Designing a small binder for an archaeal ADP-ribose pyrophosphatase

A methionine sits in a surface loop of our target, and the binder gathers around it. The target is ADP-ribose pyrophosphatase from Methanomicrobia, and the binder is a helical miniprotein of 92 residues. Nothing here rests on measured binding; every structure and every outcome is a prediction.

Here is the target: MNINGENSIQSAYGRRRGTAIINTEKGIIVVAERNSKFLLPGGGTRPHEMQIESAIREVKEELGVYPVEVKFLFRYMAAKVFFMKVVGTPIPHNEISRIGYYNPSCNLEVSNNTKKILDIYYGSYMAP

And here is the starting binder: SNLEQLYKVTDNIESEKQLKRAGKIYVAYILEIFEEAGESVDEKELEAVVKENINKLVAEIKNIAKAGVSDGEAKKRLREFMKPLLKEHRAQ

The two are predicted to dock like this:
Amino acid sequence: MNINGENSIQSAYGRRRGTAIINTEKGIIVVAERNSKFLLPGGGTRPHEMQIESAIREVKEELGVYPVEVKFLFRYMAAKVFFMKVVGTPIPHNEISRIGYYNPSCNLEVSNNTKKILDIYYGSYMAP
Amino acid sequence: SNLEQLYKVTDNIESEKQLKRAGKIYVAYILEIFEEAGESVDEKELEAVVKENINKLVAEIKNIAKAGVSDGEAKKRLREFMKPLLKEHRAQ
Repeated sequence: MNINGENSIQSAYGRRRGTAIINTEKGIIVVAERNSKFLLPGGGTRPHEMQIESAIREVKEELGVYPVEVKFLFRYMAAKVFFMKVVGTPIPHNEISRIGYYNPSCNLEVSNNTKKILDIYYGSYMAP
Repeated sequence: SNLEQLYKVTDNIESEKQLKRAGKIYVAYILEIFEEAGESVDEKELEAVVKENINKLVAEIKNIAKAGVSDGEAKKRLREFMKPLLKEHRAQ
């Protein structure tokens, strides 16, 4: 049986996507639907939507917070990853039922792609 | 519009802190706007140009928002606004 992990992962991140790293004193905000692994906030672009706009829109929609600083960090597959500072208290909205705070010592179950993005962030932008 | 967040950020500038924060957001938007057009822009150079021209850029974005043009036309106007500023910066 051939391993198709890269195809499955590419399918999840094969569409253009805006993704946000929101680092708080509690850790990096991650979100999940009921019974699902945690992901970074974000989502696929609408037709003609820029990835920065999808990242901002999804952060507002999923968490009810307002980005006040946004900086492009890096690409991961078809996703753009943005660092953000926000104002407001994060609260699960729409399909999001759980919020978590990730750090390298946490026991949260994150998706493979989310883990890879976080490893890049910690390795390149938050080096110990 | 797909520039709604850009216009909202601009409309809400009331302090020097908010102006600096808006400038960082403008860099991120303009990078992507140039990328969509197939044009290369150096991020550090863009940061400097935005910082040096922040008040002019705020005014331009407000004018674009007031004009009520399509997203495509708005992006074109932003690219055309930025190009001579980038060219002038490179000549220094």

That methionine is the target's Met50. Beside it runs a helix bearing Ile52, Glu53, Ile56 and Lys60, and next comes a strand from Tyr66 to Phe72. The binder lays its second helix across this surface, while its amino terminus and first helix meet the target's helix. Replacements are made in the binder, and each mutant is compared with the running best, initially the starting design.

We begin with leucine 3 to isoleucine, and with that installed, the binder is predicted to prove far inferior. Leu3, in the opening loop, has a backbone hydrogen bond to the target's Glu53. The mutant cannot be placed reliably on the target. Isoleucine branches closer to the backbone and may distort this loop, but the contacts alone don't explain so large a loss. We keep leucine.

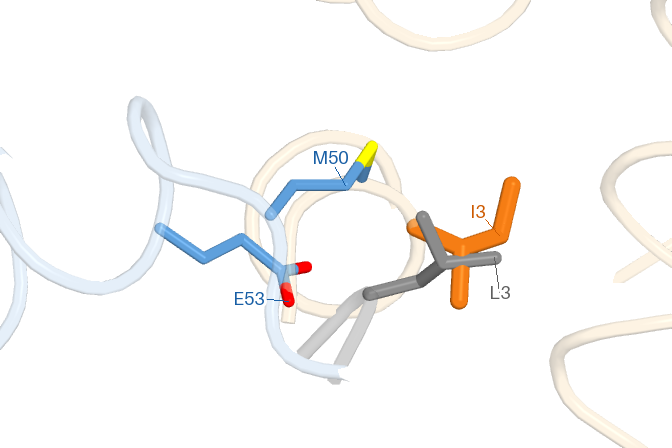
Leucine 3 to isoleucine is laid onto the earlier pose near Met50 and Glu53, with the old side chain gray, the new one orange and target residues blue. These views use one predicted model apiece and draw its polar contacts as dashes; the description keeps to bonds found in a majority of the models.

Once arginine 21 to glutamine is made, the binder is expected to grip the target more tightly than the running best does. Arg21, on the second helix, lies against the target's Val68 and Glu69 and forms a salt bridge with the latter. Glutamine gives up the bridge but touches both residues still. Meanwhile the binder's Lys24, already paired with Glu69, settles against it, Ile25 reaches Val68, and Glu4 gains a backbone hydrogen bond to Glu53. Perhaps a smaller, neutral side chain lets the helix seat better. We carry Gln21 forward.

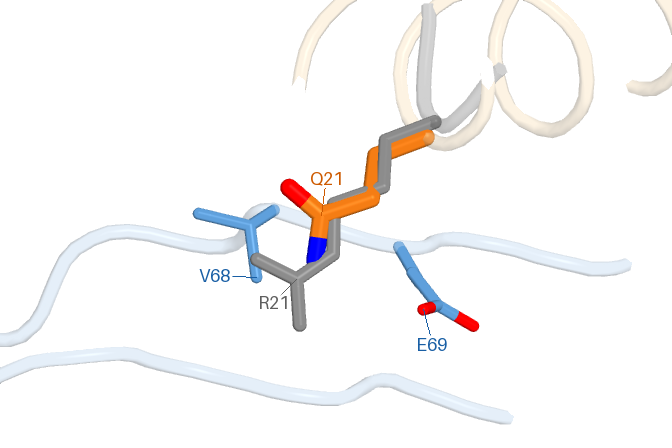
Arginine 21 to glutamine is shown with the target's Val68 and Glu69.

Lysine 8 to glutamate is predicted to be strongly unfavorable for binding. Lys8, on the first helix, sits near the target's Lys60, so reversing its charge might seem to turn repulsion into attraction. Yet no dependable complex emerges, and that nearby charge offers no explanation. Lysine stays.

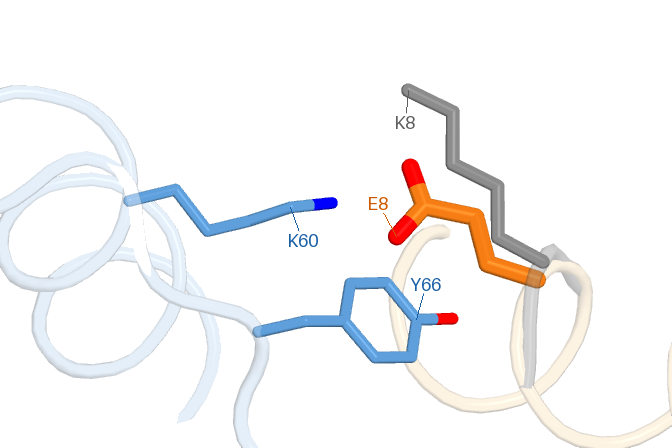
Lysine 8 to glutamate is laid onto the earlier pose near the target's Lys60 and Tyr66.

From what the model says, glutamate 4 to asparagine together with alanine 28 to leucine likely diminishes binding a great deal. Glu4 supplies that backbone bond to Glu53, and Ala28, on the second helix, just grazes the target's Ile52, Val70 and Phe72. The mutant's position on the target is uncertain. Leucine may be too bulky here, though we cannot separate the replacements. Neither is kept.

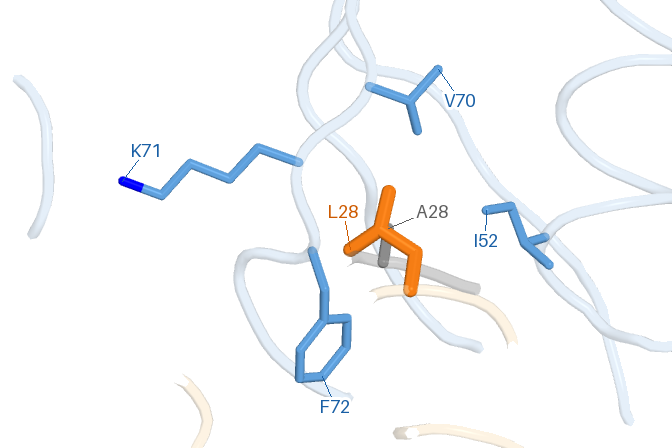
Alanine 28 to leucine is shown with the target's Ile52, Val70, Lys71 and Phe72.

The binder bearing valine 9 to threonine is predicted to engage the target about as tightly as the running best does. Both side chains, similar in shape, only brush the target's Tyr66 from the first helix. The binder's Gln5 gains contact with Tyr66 and Asn2 with Glu53, while Glu4 and Gln5 lose their backbone bonds to Glu53. The exchange looks even, and valine stays.

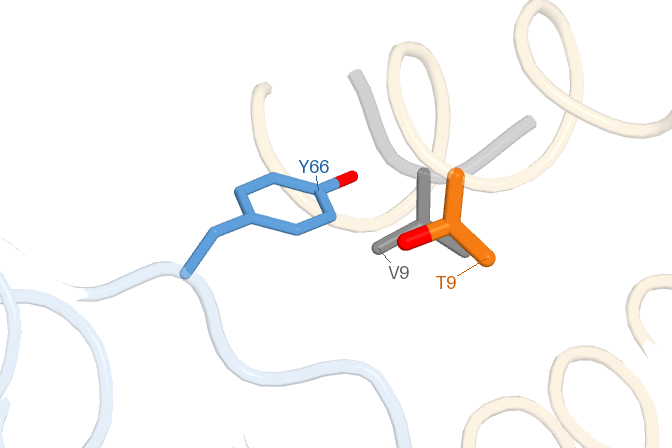
Valine 9 to threonine is shown with the target's Tyr66.

It seems from the prediction that leucine 3 to tyrosine and valine 9 to isoleucine, placed together in the running best, are unfavorable to binding. Tyr3 rests on the target's Met50, which leucine only skims, and the binder's Asn2 finds the backbone of Pro47. But Ile9 has no lasting contact, and hydrogen bonds from the binder's Glu4 to Glu53 and Asn12 to Tyr66 disappear. The gains at the loop apparently fail to cover those losses, and we drop the pair.

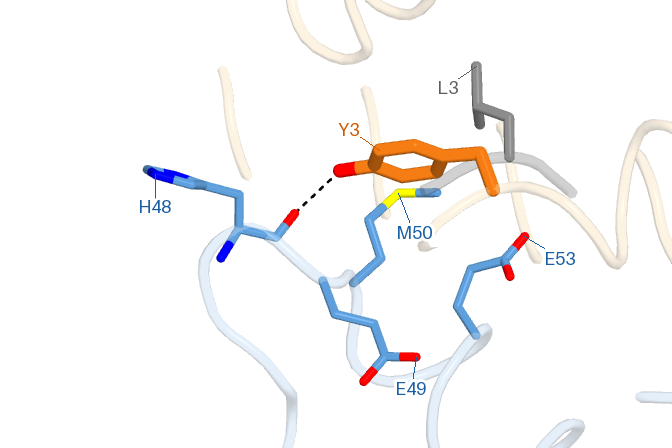
Leucine 3 to tyrosine is shown with the target's His48, Glu49, Met50 and Glu53.

With isoleucine 25 to threonine and lysine 75 to arginine installed, the binder is predicted to prove superior. Ile25, on the second helix, lies across the target's Val68, Glu69 and Val70. Threonine touches just Val70, but also hydrogen bonds to its backbone, as a small hydroxyl side chain can at a strand's edge. On the binder's fourth helix, Arg75 retains lysine's contact with Met50, and its broad guanidinium adds a salt bridge to Glu53 and a hydrogen bond to the backbone of His48. The binder's Gln5 also trades its backbone bond with Glu53 for contacts with Tyr66 and Pro67. Either replacement could account for the gain, and both go forward.

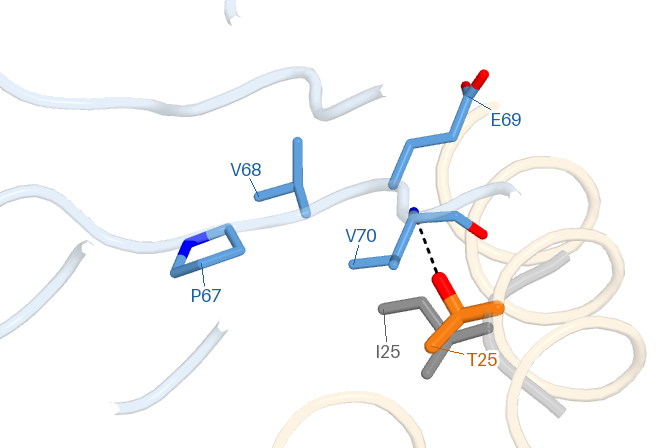
Isoleucine 25 to threonine is shown with the target's Pro67, Val68, Glu69 and Val70.

Once leucine 3 to glutamine and glutamate 43 to arginine are made, the binder is expected to grip far more loosely than the running best does. Leu3 lightly touches the target's Met50 and Glu53, while Glu43, on the third helix, pairs with the target's Lys71. The mutant has no convincing placement. Arginine would put like charges together, but the loop replacement could matter as much. Both are discarded.

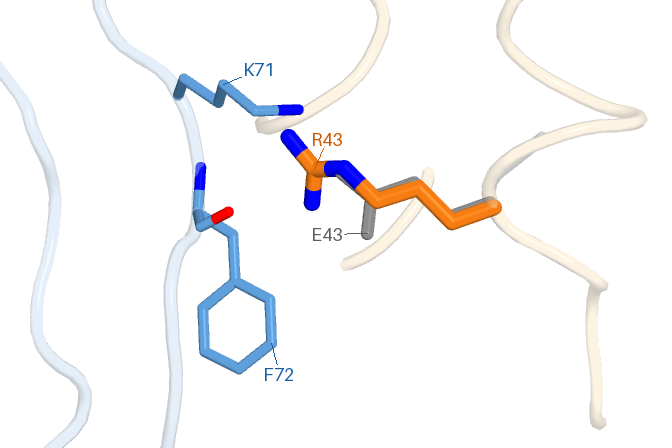
Glutamate 43 to arginine is laid onto the earlier pose near the target's Lys71 and Phe72.

Alanine 28 to tryptophan is predicted to be strongly unfavorable for binding. Ala28 now nestles against the target's Val70 and Lys71. Tryptophan reaches Lys71 and Phe72 instead, and the binder loses both the salt bridge from Glu47 to Lys71 and the contact of Glu32 with Gln51. The large ring probably wedges the helix out of its seat, so alanine remains.

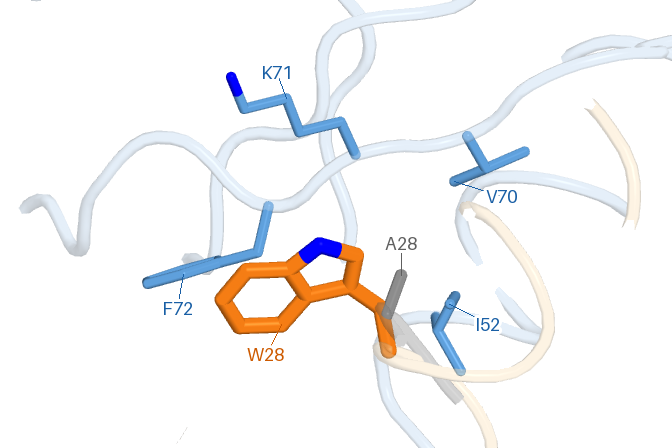
Alanine 28 to tryptophan is shown with the target's Ile52, Val70, Lys71 and Phe72.

From what the model says, lysine 8 to glutamate, made in the present running best, likely diminishes binding sharply. Here Lys8 leans on the target's Tyr66, and with glutamate the binder again finds no credible position. Lysine's long hydrocarbon stem may suit the aromatic ring better than a short acid does. We retain it.

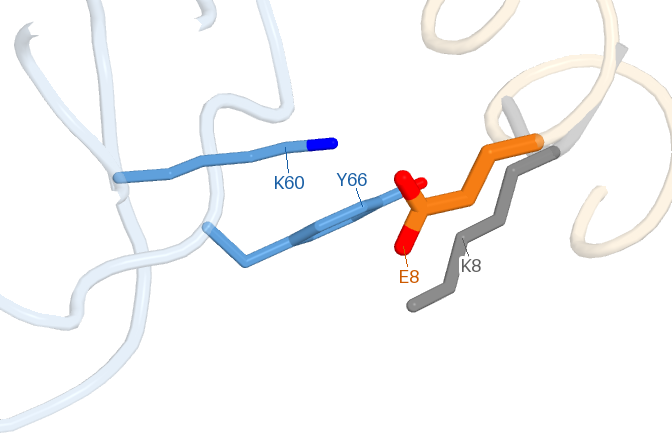
Lysine 8 to glutamate is laid onto the earlier pose beside the target's Lys60 and Tyr66.

The binder bearing glutamine 5 to glutamate and threonine 25 to glutamate is predicted to engage the target much less tightly than the running best does. Gln5, on the first helix, touches the target's Ile56 and Tyr66 and hydrogen bonds to Lys60 and the backbone of Pro67. Thr25 bonds to the backbone of Val70. No trustworthy complex forms in the model. A charged glutamate cannot donate a hydrogen bond to a backbone carbonyl, which could hurt at either position. Neither is adopted.

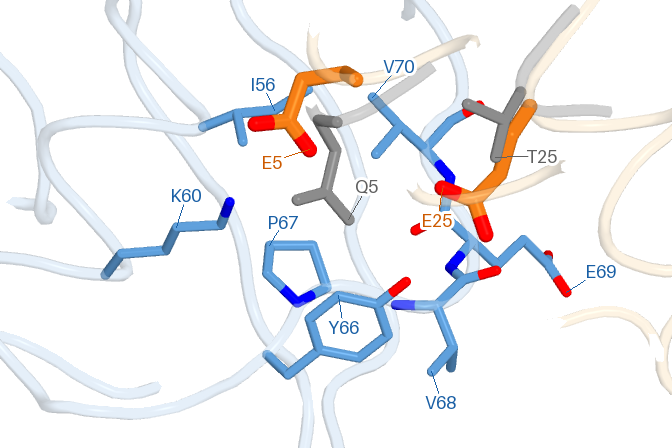
Glutamine 5 to glutamate and threonine 25 to glutamate are laid onto the earlier pose near the target's Ile56, Lys60 and Tyr66 through Val70.

It seems that glutamine 5 to histidine, placed in the running best, is favorable to predicted binding. Histidine preserves glutamine's contacts and hydrogen bonds, and now also presses against the target's Lys60 and Pro67. The binder's Val9 and Asn12 lose their hydrogen bonds to Tyr66, evidently an affordable price. A flat ring that both donates and accepts hydrogen bonds probably fills this niche between helix and strand better. His5 joins the running best.

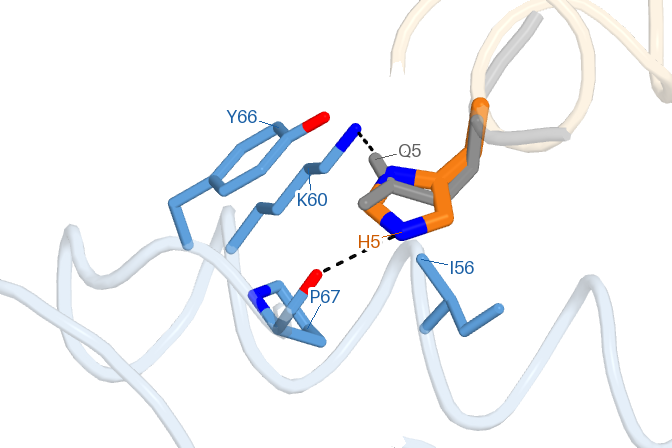
Glutamine 5 to histidine is shown with the target's Ile56, Lys60, Tyr66 and Pro67.

With lysine 24 to asparagine and glutamate 43 to threonine installed, the binder is predicted to prove roughly equivalent. On the second helix, Asn24 swaps lysine's salt bridge to the target's Glu69 for a hydrogen bond and also touches Lys71. Thr43 makes no steady contact, and the binder's Glu43 and Glu47 bridges to Lys71 both go. These charge pairs may be worth little, or Asn24 may compensate. The running best stands.

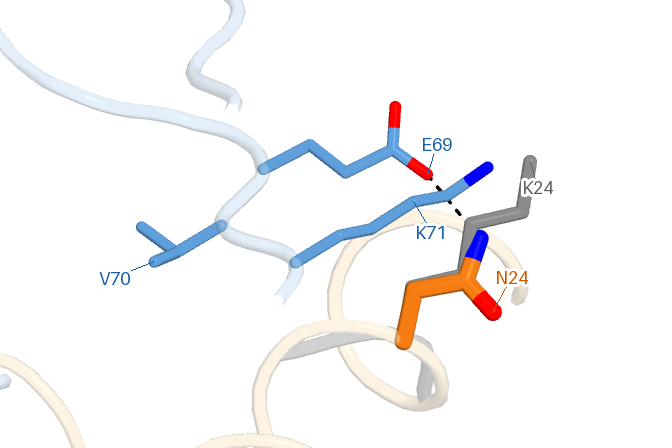
Lysine 24 to asparagine is shown with the target's Glu69, Val70 and Lys71.

Once glutamate 32 to valine is made, the binder is expected to grip far more loosely than the running best does. Glu32, on the second helix, fits among the target's Met50, Gln51, Ile52 and Lys80, bonding to the backbone of Gln51 and Ile52 and pairing with Lys80. Its carboxylate is well placed to cap the start of the target's helix. Valine can do none of that polar work and turns up beside the target's Tyr66, Val87 and Gly88, suggesting that the whole binder has lost its anchor and moved. Glutamate stays.

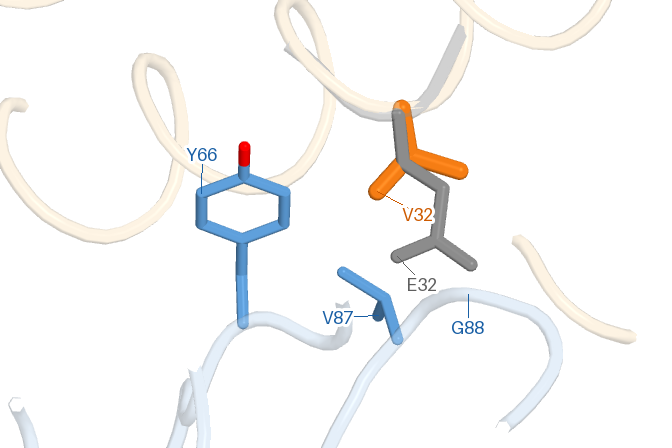
Glutamate 32 to valine is shown near the target's Tyr66, Val87 and Gly88, with the old binder laid onto the new pose.

Arginine 75 to tyrosine in the binder is predicted to be about neutral for binding. Tyrosine still covers the target's Met50 and replaces the salt bridge to Glu53 with a hydrogen bond. The bond to His48 goes, while the binder's Val9 regains a backbone bond to Tyr66. Reach and a polar tip may matter more here than charge. We stay with arginine.

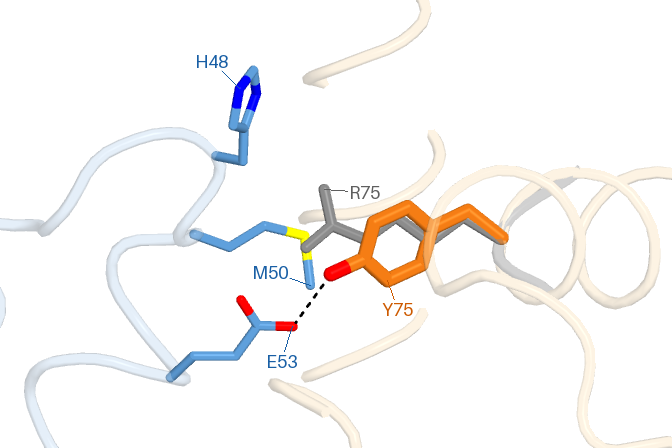
The binder's arginine 75 to tyrosine is shown with the target's His48, Met50 and Glu53.

From what the model says, glutamate 36 to valine likely has little effect on binding. Either side chain, from the second helix, rests against the target's Met50, so the charge seems dispensable. The binder's His5 loses some contact with Lys60 and Pro67, without clear cost. Glu36 is retained.

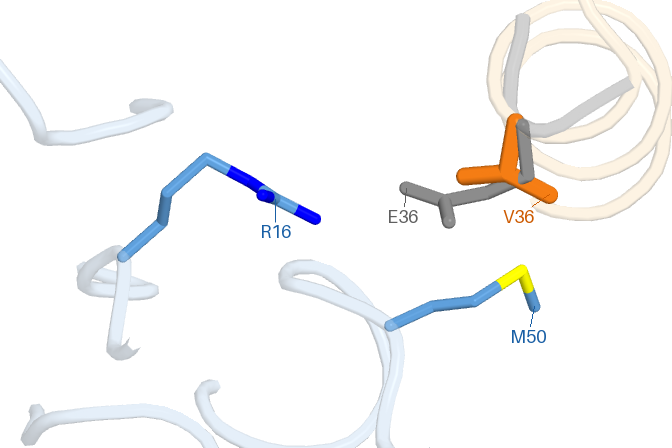
Glutamate 36 to valine is shown with the target's Arg16 and Met50.

The binder bearing alanine 28 to aspartate is predicted to engage the target much less tightly than the running best does. Alanine's snug contact with the target's Val70 and Lys71 gives way to a complex the model cannot settle. Aspartate would bring a charge into a tight, largely hydrophobic spot. Together with the tryptophan and leucine mutants, this suggests there is little room beyond a methyl group. Alanine stays.

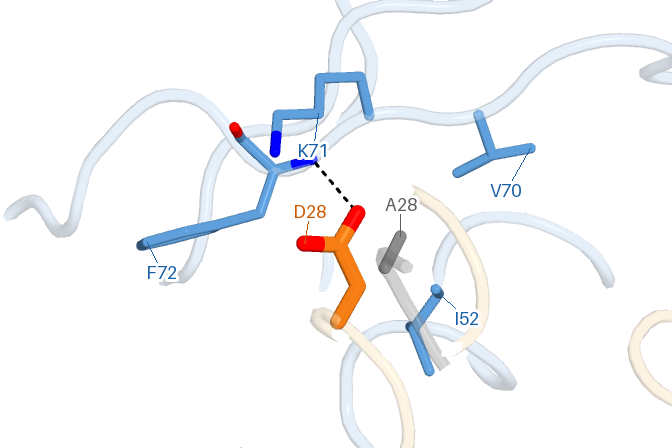
Alanine 28 to aspartate is shown with the target's Ile52, Val70, Lys71 and Phe72.

The best design overall carries His5, Gln21, Thr25 and Arg75. It is predicted to bind far better than the starting design, through a confidently modelled interface.

Here is its sequence: SNLEHLYKVTDNIESEKQLKQAGKTYVAYILEIFEEAGESVDEKELEAVVKENINKLVAEIKNIAKAGVSDGEARKRLREFMKPLLKEHRAQ

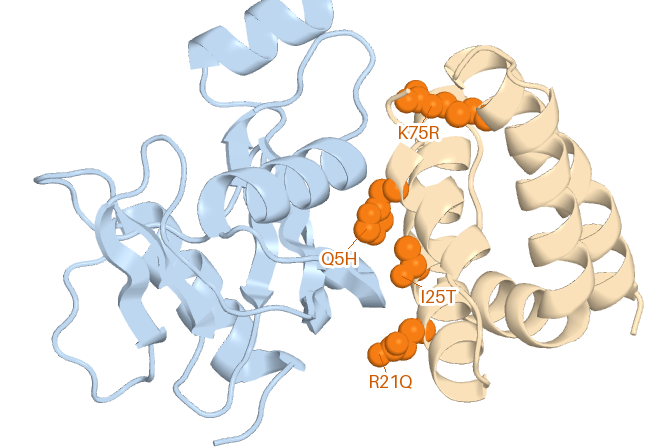
The final complex is shown with the target pale blue, the binder pale orange and the side chains that differ from the start as orange spheres.

So what does this target want? The predictions favor a glutamate at binder position 32, holding the start of the target's helix and Lys80, and a small alanine at 28 against the strand. They favor histidine at 5, between Ile56 and Tyr66, and glutamine over arginine at 21. Threonine at 25, bonding to the strand's backbone, is favored jointly with arginine at 75, where tyrosine also serves to cover Met50 and reach Glu53. The binder's Tyr29 and Ile33 complete the cover on Met50, though neither is varied here.

The predictions tolerate threonine at binder position 9, valine at 36, and asparagine at 24 paired with threonine at 43. They argue against bulk or an acid at 28, valine at 32, glutamate at 8, glutamates at 5 and 25 together, and disturbing Leu3. Overall, they favor close fit and hydrogen bonds to the target's backbone over simply matching its surface charges.